The target is methylmalonyl-CoA epimerase from Pseudomonadota, possibly just one domain of it. The site combines part of a helix, neighbouring loops and strands, and a proline-rich tail.

Target sequence: MQICVVTRDLYRMLEQFTRIGVGPWRIYTFDQNTVRDQSFRGERRPHSHRLALAWSGTTFWEVIQPLHGDTIYTEWLERHGEGIQHVAQTCGALTFDERIREFGRRGYSVTQSGNFEGKVRFAYVDTEDTTGFAIELIDFPDGYDMPEPEEWYPAPPPK

Starting design, a 93-residue minibinder: SEEEEKEEDAEEAMEILEKIFKKYSAREANSKILDRVFGDNPKLVGFFYAFTNSQEKPSDDYQIRVHLYLLRQLSKEERKKALKILKEILEEN

This is the structural model for those sequences.
Amino acid sequence: MQICVVTRDLYRMLEQFTRIGVGPWRIYTFDQNTVRDQSFRGERRPHSHRLALAWSGTTFWEVIQPLHGDTIYTEWLERHGEGIQHVAQTCGALTFDERIREFGRRGYSVTQSGNFEGKVRFAYVDTEDTTGFAIELIDFPDGYDMPEPEEWYPAPPPK
Amino acid sequence: SEEEEKEEDAEEAMEILEKIFKKYSAREANSKILDRVFGDNPKLVGFFYAFTNSQEKPSDDYQIRVHLYLLRQLSKEERKKALKILKEILEEN
């Protein structure tokens, strides 16, 4: 299960997490070249952000700093400041499209979506008003491995 | 050079740490080292937990390498003090 914090200052947030035992962090830049079919509130729009990923126990942490373009991350930061913006789920027994339809039947709509490397579909649904955060659906193919990170913070795990 | 000294200190510390982890359980070894070597550096204690909690079942060797990484973040004076404390941990009854 993934928990995501949004911030305007990535490295400050990573230091704070690492100081309390969450890290080390793999860092990436996502943009229109790595995320296909970027969609925001019904419109195809490019956007970019930096993100960092870390396992700690059974929790998978993400920190996102938006860079360019309007996103649910920039909306969150404007309304609430830093904090947990979303929690991610996999599709479980249903397909990605079936999960989206089930949310729709419950009154929740997709606010942002994309397809990382054409291999991993994801979508955010507008659950904020009822649960306090967005839910991200992620459709990982079997055996999917993230690419090598651009950077580690504070350092890669010692070999 | 400064880098040579850092690596010499790390090599000496590694030998001592291996013996400490043979003498004590990993939990006991880490507790003694974190308290007495890194206790004045809460940032580095946090880093220790970050590196170890990111692993499902970290080996003793991995934990030793994390301690060595942390030791390399210390000044020359702090490293010399750390080596002295590590020897004390190894030699106490």

The binder meets the site through its third and fourth helices, and every mutation is made in the binder. All structures and binding outcomes here are computed, and none is measured.

## Trial 1: positions 43, 46 and 69

We put tryptophan in place of Lys43, aspartate in place of Gly46 and isoleucine in place of Tyr69. On the target, Lys43 pairs with Glu15 and lies against Arg19, Gly46 grazes Thr18, Arg19 and Gly21, and Tyr69 rests on Ala155. What happens to predicted binding is that it drops sharply. Asp46 forms a salt bridge with target Arg19, but Trp43 cannot keep the one to Glu15, and Ile69 touches Pro158 instead of Ala155. No single mutation can be blamed.

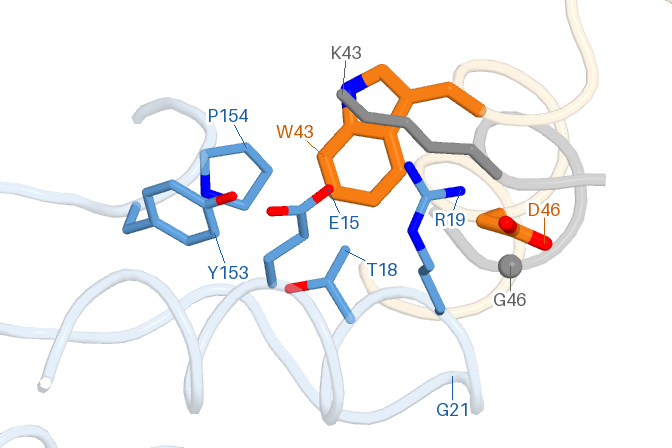
Tryptophan at 43 and aspartate at 46 near target Glu15, Thr18 and Arg19, with old side chains gray, new ones orange and target residues blue. In every panel, a dashed line is a polar contact in that particular model; a bond that most other predictions lack is treated as absent in the text.

## Trial 2: position 65

Valine goes in place of Arg65, which hydrogen-bonds to the backbone of target Lys159. The predicted verdict is greatly reduced binding. The complex has no reliable arrangement, plausibly because valine is short and lacks a side-chain hydrogen-bond donor.

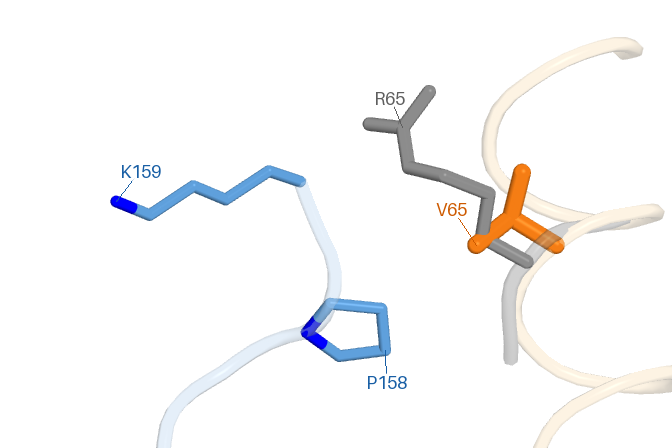
Valine in place of Arg65, with target Pro158 and Lys159.

## Trial 3: position 62

Next is tryptophan in place of Tyr62, which leans on target Pro158. Applied to the starting design, it is predicted to disfavor binding. Trp62 keeps that contact and adds a hydrogen bond to the proline's backbone, so the contacts do not explain the loss.

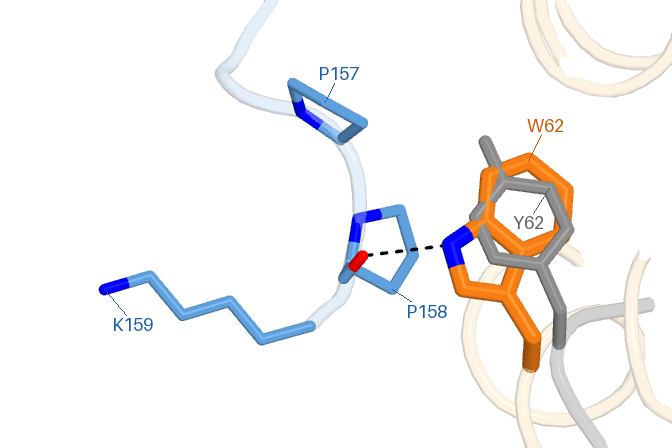
Tryptophan in place of Tyr62, beside target Pro157 to Lys159.

## Trial 4: position 53

We try phenylalanine in place of Asn53, whose backbone hydrogen-bonds to that of target Gly57. The thing to know is that it greatly weakens the modelled interaction. The binder's placement becomes uncertain. Phenylalanine could make the same backbone bond, so perhaps its nonpolar ring fits poorly here.

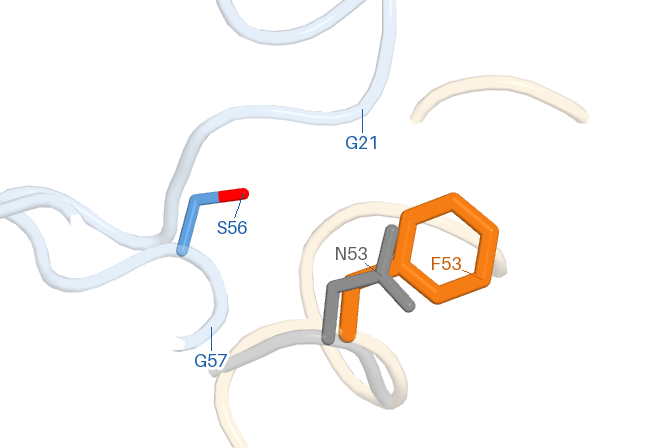
Phenylalanine in place of Asn53, near target Gly21, Ser56 and Gly57.

## Trial 5: position 47

Tyrosine goes in place of Phe47, which sits against target Thr18 and Pro154. The mutation boosts predicted affinity, and this design becomes the current lead. Tyr47 keeps both contacts, reaches target Arg19 and hydrogen-bonds to Glu15. The added hydroxyl probably helps by serving the carboxylate without sacrificing ring packing.

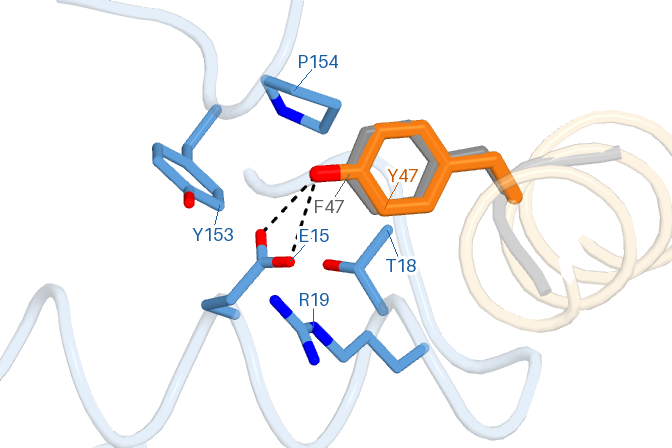
Tyrosine in place of Phe47, among target Glu15, Thr18, Arg19 and Pro154.

## Trial 6: positions 53, 61 and 65

We combine alanine in place of Asn53, leucine in place of Asp61 and phenylalanine in place of Arg65. Asn53 bonds to target Gly57, Asp61 has no consistent partner, and Arg65 holds target Pro158 and Lys159. Predicted binding goes far down. No dependable complex emerges, and losing the arginine is one suspect among three.

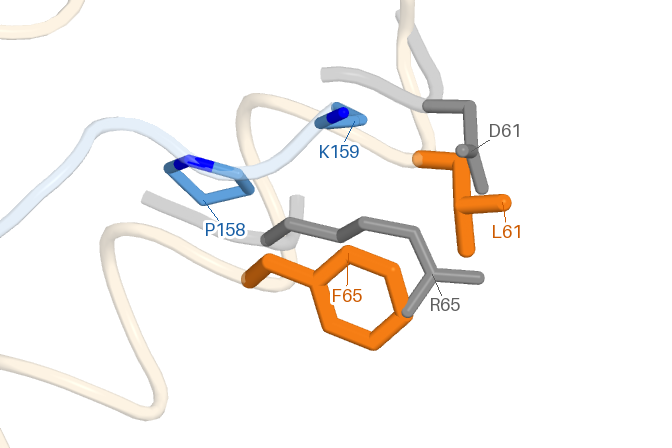
Phenylalanine at 65 and leucine at 61, with target Pro158 and Lys159.

## Trial 7: position 46

Threonine goes in place of Gly46, which only brushes target Thr18, Arg19 and Gly21. The computed verdict is much poorer binding. The binder finds no clear position, suggesting that glycine's value is the room it leaves.

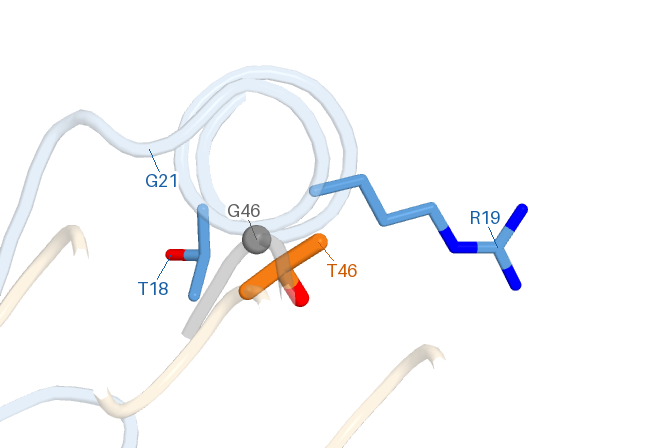
Threonine in place of Gly46, facing target Thr18, Arg19 and Gly21.

## Trial 8: position 50

Now we put valine in place of Ala50, which nestles against target Gly21, Val22 and Gly23. Applied to the current lead, this strongly disfavors modelled binding. The docking is unresolved, probably because this close-fitting loop has no space for a branched side chain.

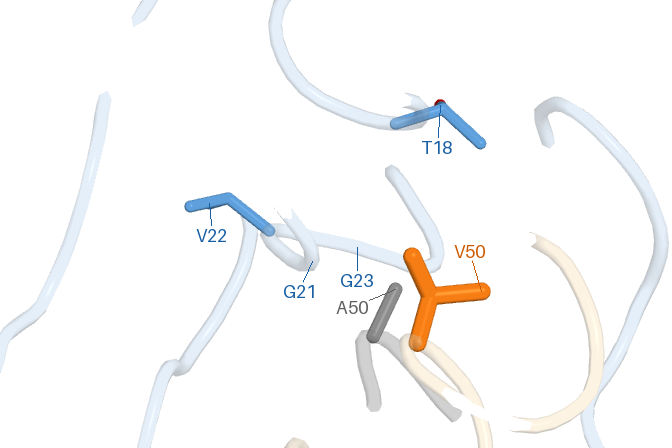
Valine in place of Ala50, against target Gly21 to Gly23.

## Trial 9: position 51

Methionine goes in place of Phe51, whose ring contacts target Pro24, Pro154, Ala155, Pro157 and Pro158. The point to note is a much weaker predicted interaction. Met51 merely skims this patch. Aromatic faces stack well on prolines, which a flexible chain likely cannot match.

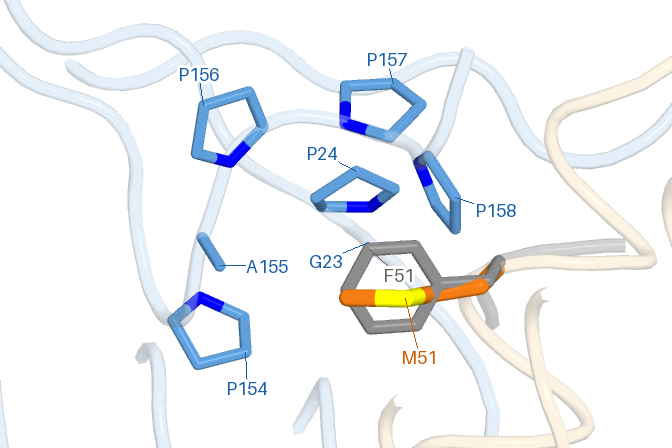
Methionine in place of Phe51, with target Pro24 and Pro154 to Pro158.

## Trial 10: positions 24, 50 and 55

This trial has phenylalanine in place of Tyr24, valine in place of Ala50 and serine in place of Gln55. Tyr24 makes no lasting target contact, Ala50 fits the target's Gly21 loop, and Gln55 grazes target Pro157. The mutations severely compromise predicted affinity. No trustworthy complex forms, as with Val50 alone, which may be explanation enough.

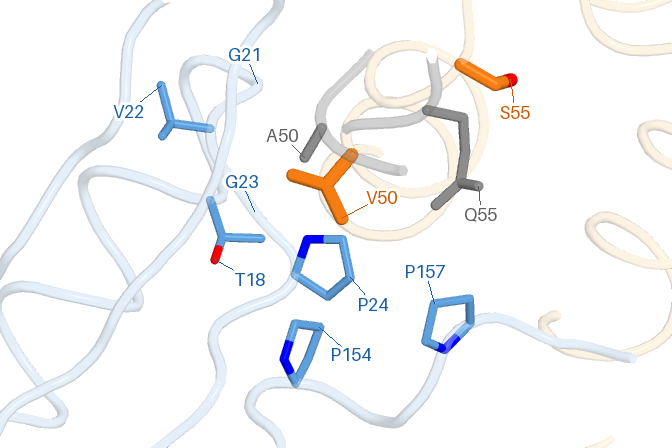
Valine at 50 and serine at 55, near target Gly21 to Pro24 and Pro157.

## Trial 11: position 69

Lysine goes in place of Tyr69, which covers target Ala155. Expected binding falls steeply. Lys69 touches target Pro158 and bonds to the backbone of Pro156, while binder Arg65 loses its hold on target Lys159. The new bond apparently cannot repay the loss of both ring and anchor.

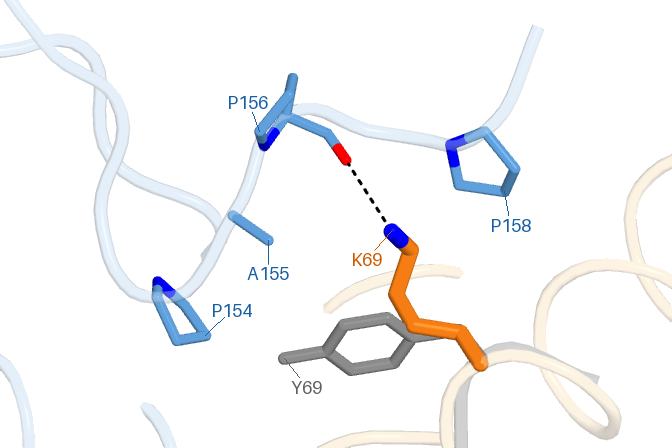
Lysine in place of Tyr69, beside target Ala155, Pro156 and Pro158.

## Trial 12: positions 43, 51 and 53

We put arginine in place of Lys43, tyrosine in place of Phe51 and arginine in place of Asn53. In the current lead, Lys43 lies against target Arg19 but no longer pairs with Glu15, Phe51 covers the prolines, and Asn53 bonds to target Gly57. The predicted verdict is improved binding, and all three carry forward. Arg43 bridges to target Glu15, Tyr51 keeps the proline contacts and bonds to the backbone of target Ala155, and Arg53 retains the backbone link. Either new polar contact might help, but this trial cannot assign credit.

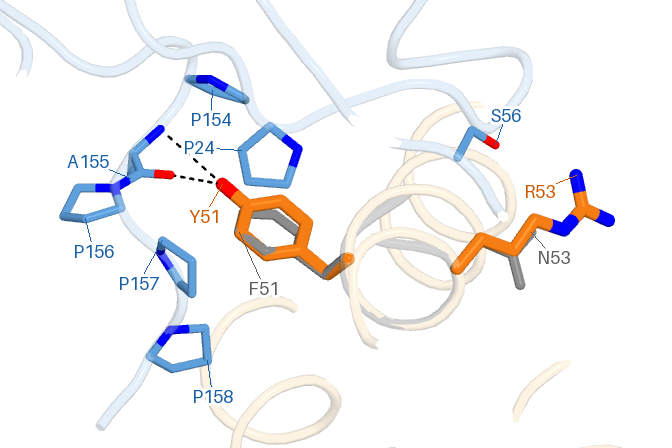
Tyrosine at 51 and arginine at 53, with target Pro24, Ser56 and Pro154 to Pro158.

## Trial 13: positions 42, 46 and 66

Here we have aspartate in place of Pro42, glutamine in place of Gly46 and leucine in place of Val66. Pro42 and Gly46 lightly touch target Arg19, and Val66 meets target Pro158. Applied to the current lead, the set heavily disfavors predicted binding. Asp42 finds no steady partner, and Leu66 stays on the proline. Gln46 presses on target Arg19 while binder Tyr47 loses it, hinting at crowding, though no mutation is isolated.

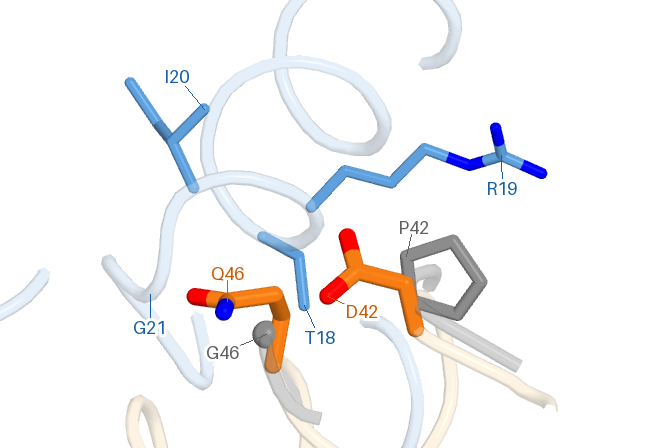
Glutamine at 46 and aspartate at 42, near target Thr18 to Gly21.

## Trial 14: positions 46, 50 and 53

We try asparagine in place of Gly46, valine in place of Ala50 and asparagine in place of Arg53. The first two face the target around Gly21, and Arg53 bonds to target Gly57. The thing to know is that the computed interaction weakens greatly. No convincing arrangement remains, plausibly because both small residues grow.

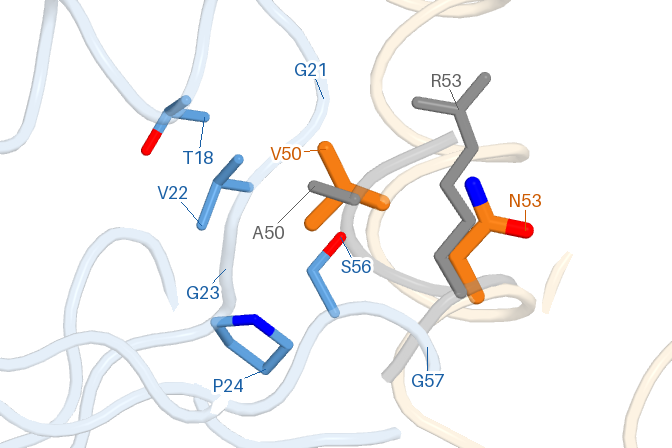
Valine at 50 and asparagine at 53, with target Gly21 to Pro24 and Gly57.

## Trial 15: position 43

Lysine goes in place of Arg43, which pairs with target Glu15 and lies along Arg19. The mutation spares predicted affinity, and the current lead keeps its arginine. Lys43 stays against target Arg19 without the salt bridge. That bridge therefore seems dispensable, and the gain in trial 12 probably comes from Tyr51, Arg53 or both.

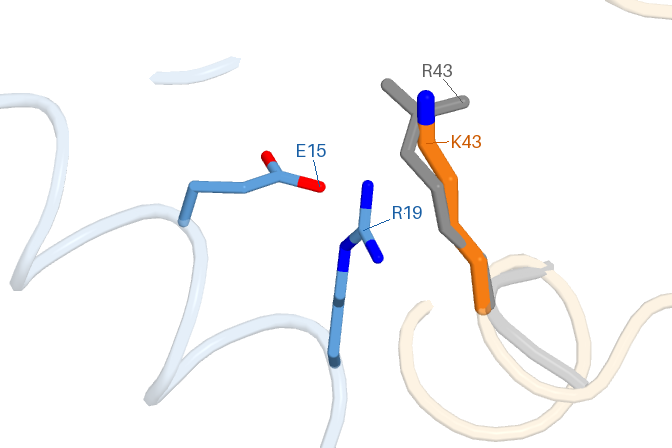
Lysine in place of Arg43, with target Glu15 and Arg19.

## Trial 16: position 50

We put histidine in place of Ala50, which abuts target Gly21 to Gly23. Modelled binding goes down sharply. The binder has no well-defined placement, suggesting that a ring, like valine, is too large here.

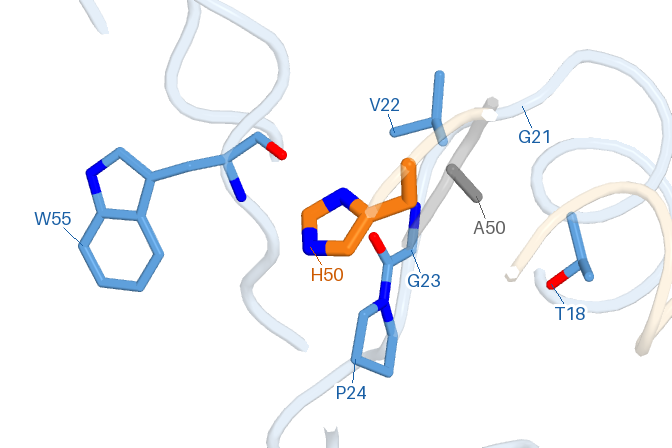
Histidine in place of Ala50, near target Gly21 to Pro24 and Trp55.

## Trial 17: position 43

Leucine goes in place of Arg43, the partner of target Glu15 and neighbour of Arg19. The predicted verdict is far weaker binding. Leu43 touches only Arg19. Lysine also lacks the salt bridge yet is tolerated, so a long, positively charged side chain near target Glu15 may matter more than the bridge itself.

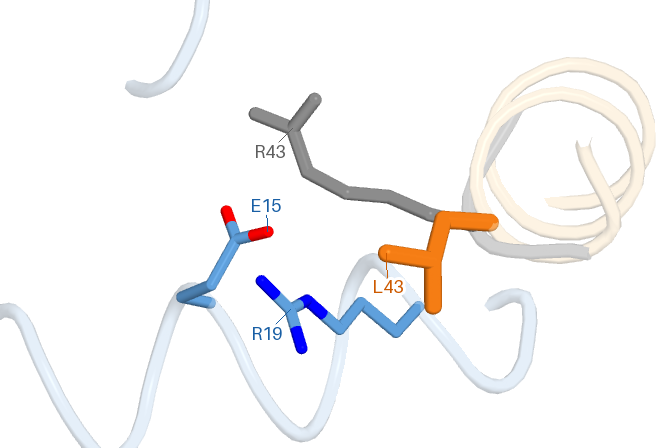
Leucine in place of Arg43, with target Glu15 and Arg19.

## Trial 18: positions 42, 62 and 65

We combine arginine in place of Pro42, serine in place of Tyr62 and proline in place of Arg65. On the target, Pro42 brushes Arg19, Tyr62 covers Pro157 and Pro158, and Arg65 holds Pro158 and Lys159. Applied to the current lead, these strongly disfavor expected binding. The complex is left undetermined. Two residues that grip the tail are gone and proline may distort the fourth helix, but the effects cannot be separated.

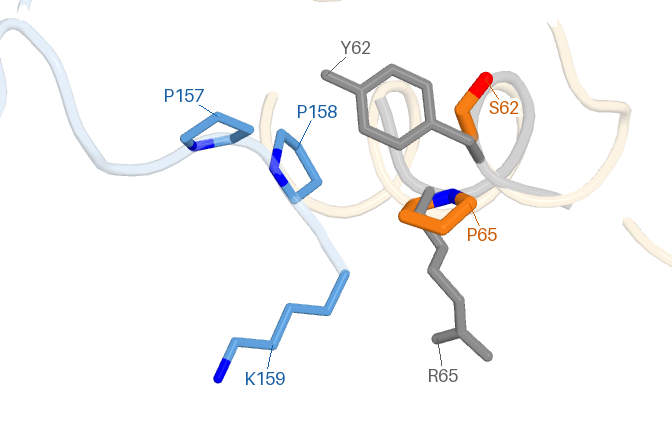
Proline at 65 and serine at 62, beside target Pro157 to Lys159.

## What the target wants

The best design comes from trial 12 and carries Arg43, Tyr47, Tyr51 and Arg53. It is predicted to bind far better than the start, with a confidently modelled interface.

Final sequence: SEEEEKEEDAEEAMEILEKIFKKYSAREANSKILDRVFGDNPRLVGYFYAYTRSQEKPSDDYQIRVHLYLLRQLSKEERKKALKILKEILEEN

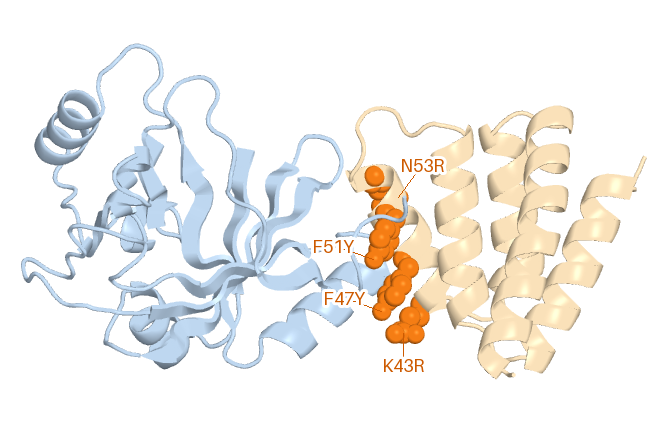
The final complex, with the target pale blue, the binder pale orange and side chains that differ from the start as orange spheres.

On the binder's third helix, the predictions favor arginine or lysine at 43 near target Glu15, tyrosine at 47 to bond with that glutamate, and an aromatic ring at 51 against the prolines. They favor keeping Gly46 and Ala50 small, and a polar residue, arginine or asparagine, at 53.

On the fourth helix, they favor Tyr62 and Tyr69 along the target's tail and Arg65 reaching the backbone of target Lys159. Val66 also contacts the tail but is never varied alone.

The predictions argue against bulk at 46 or 50, leucine at 43, phenylalanine at 53, tryptophan at 62, and giving up the arginine at 65 or the rings at 51 and 69.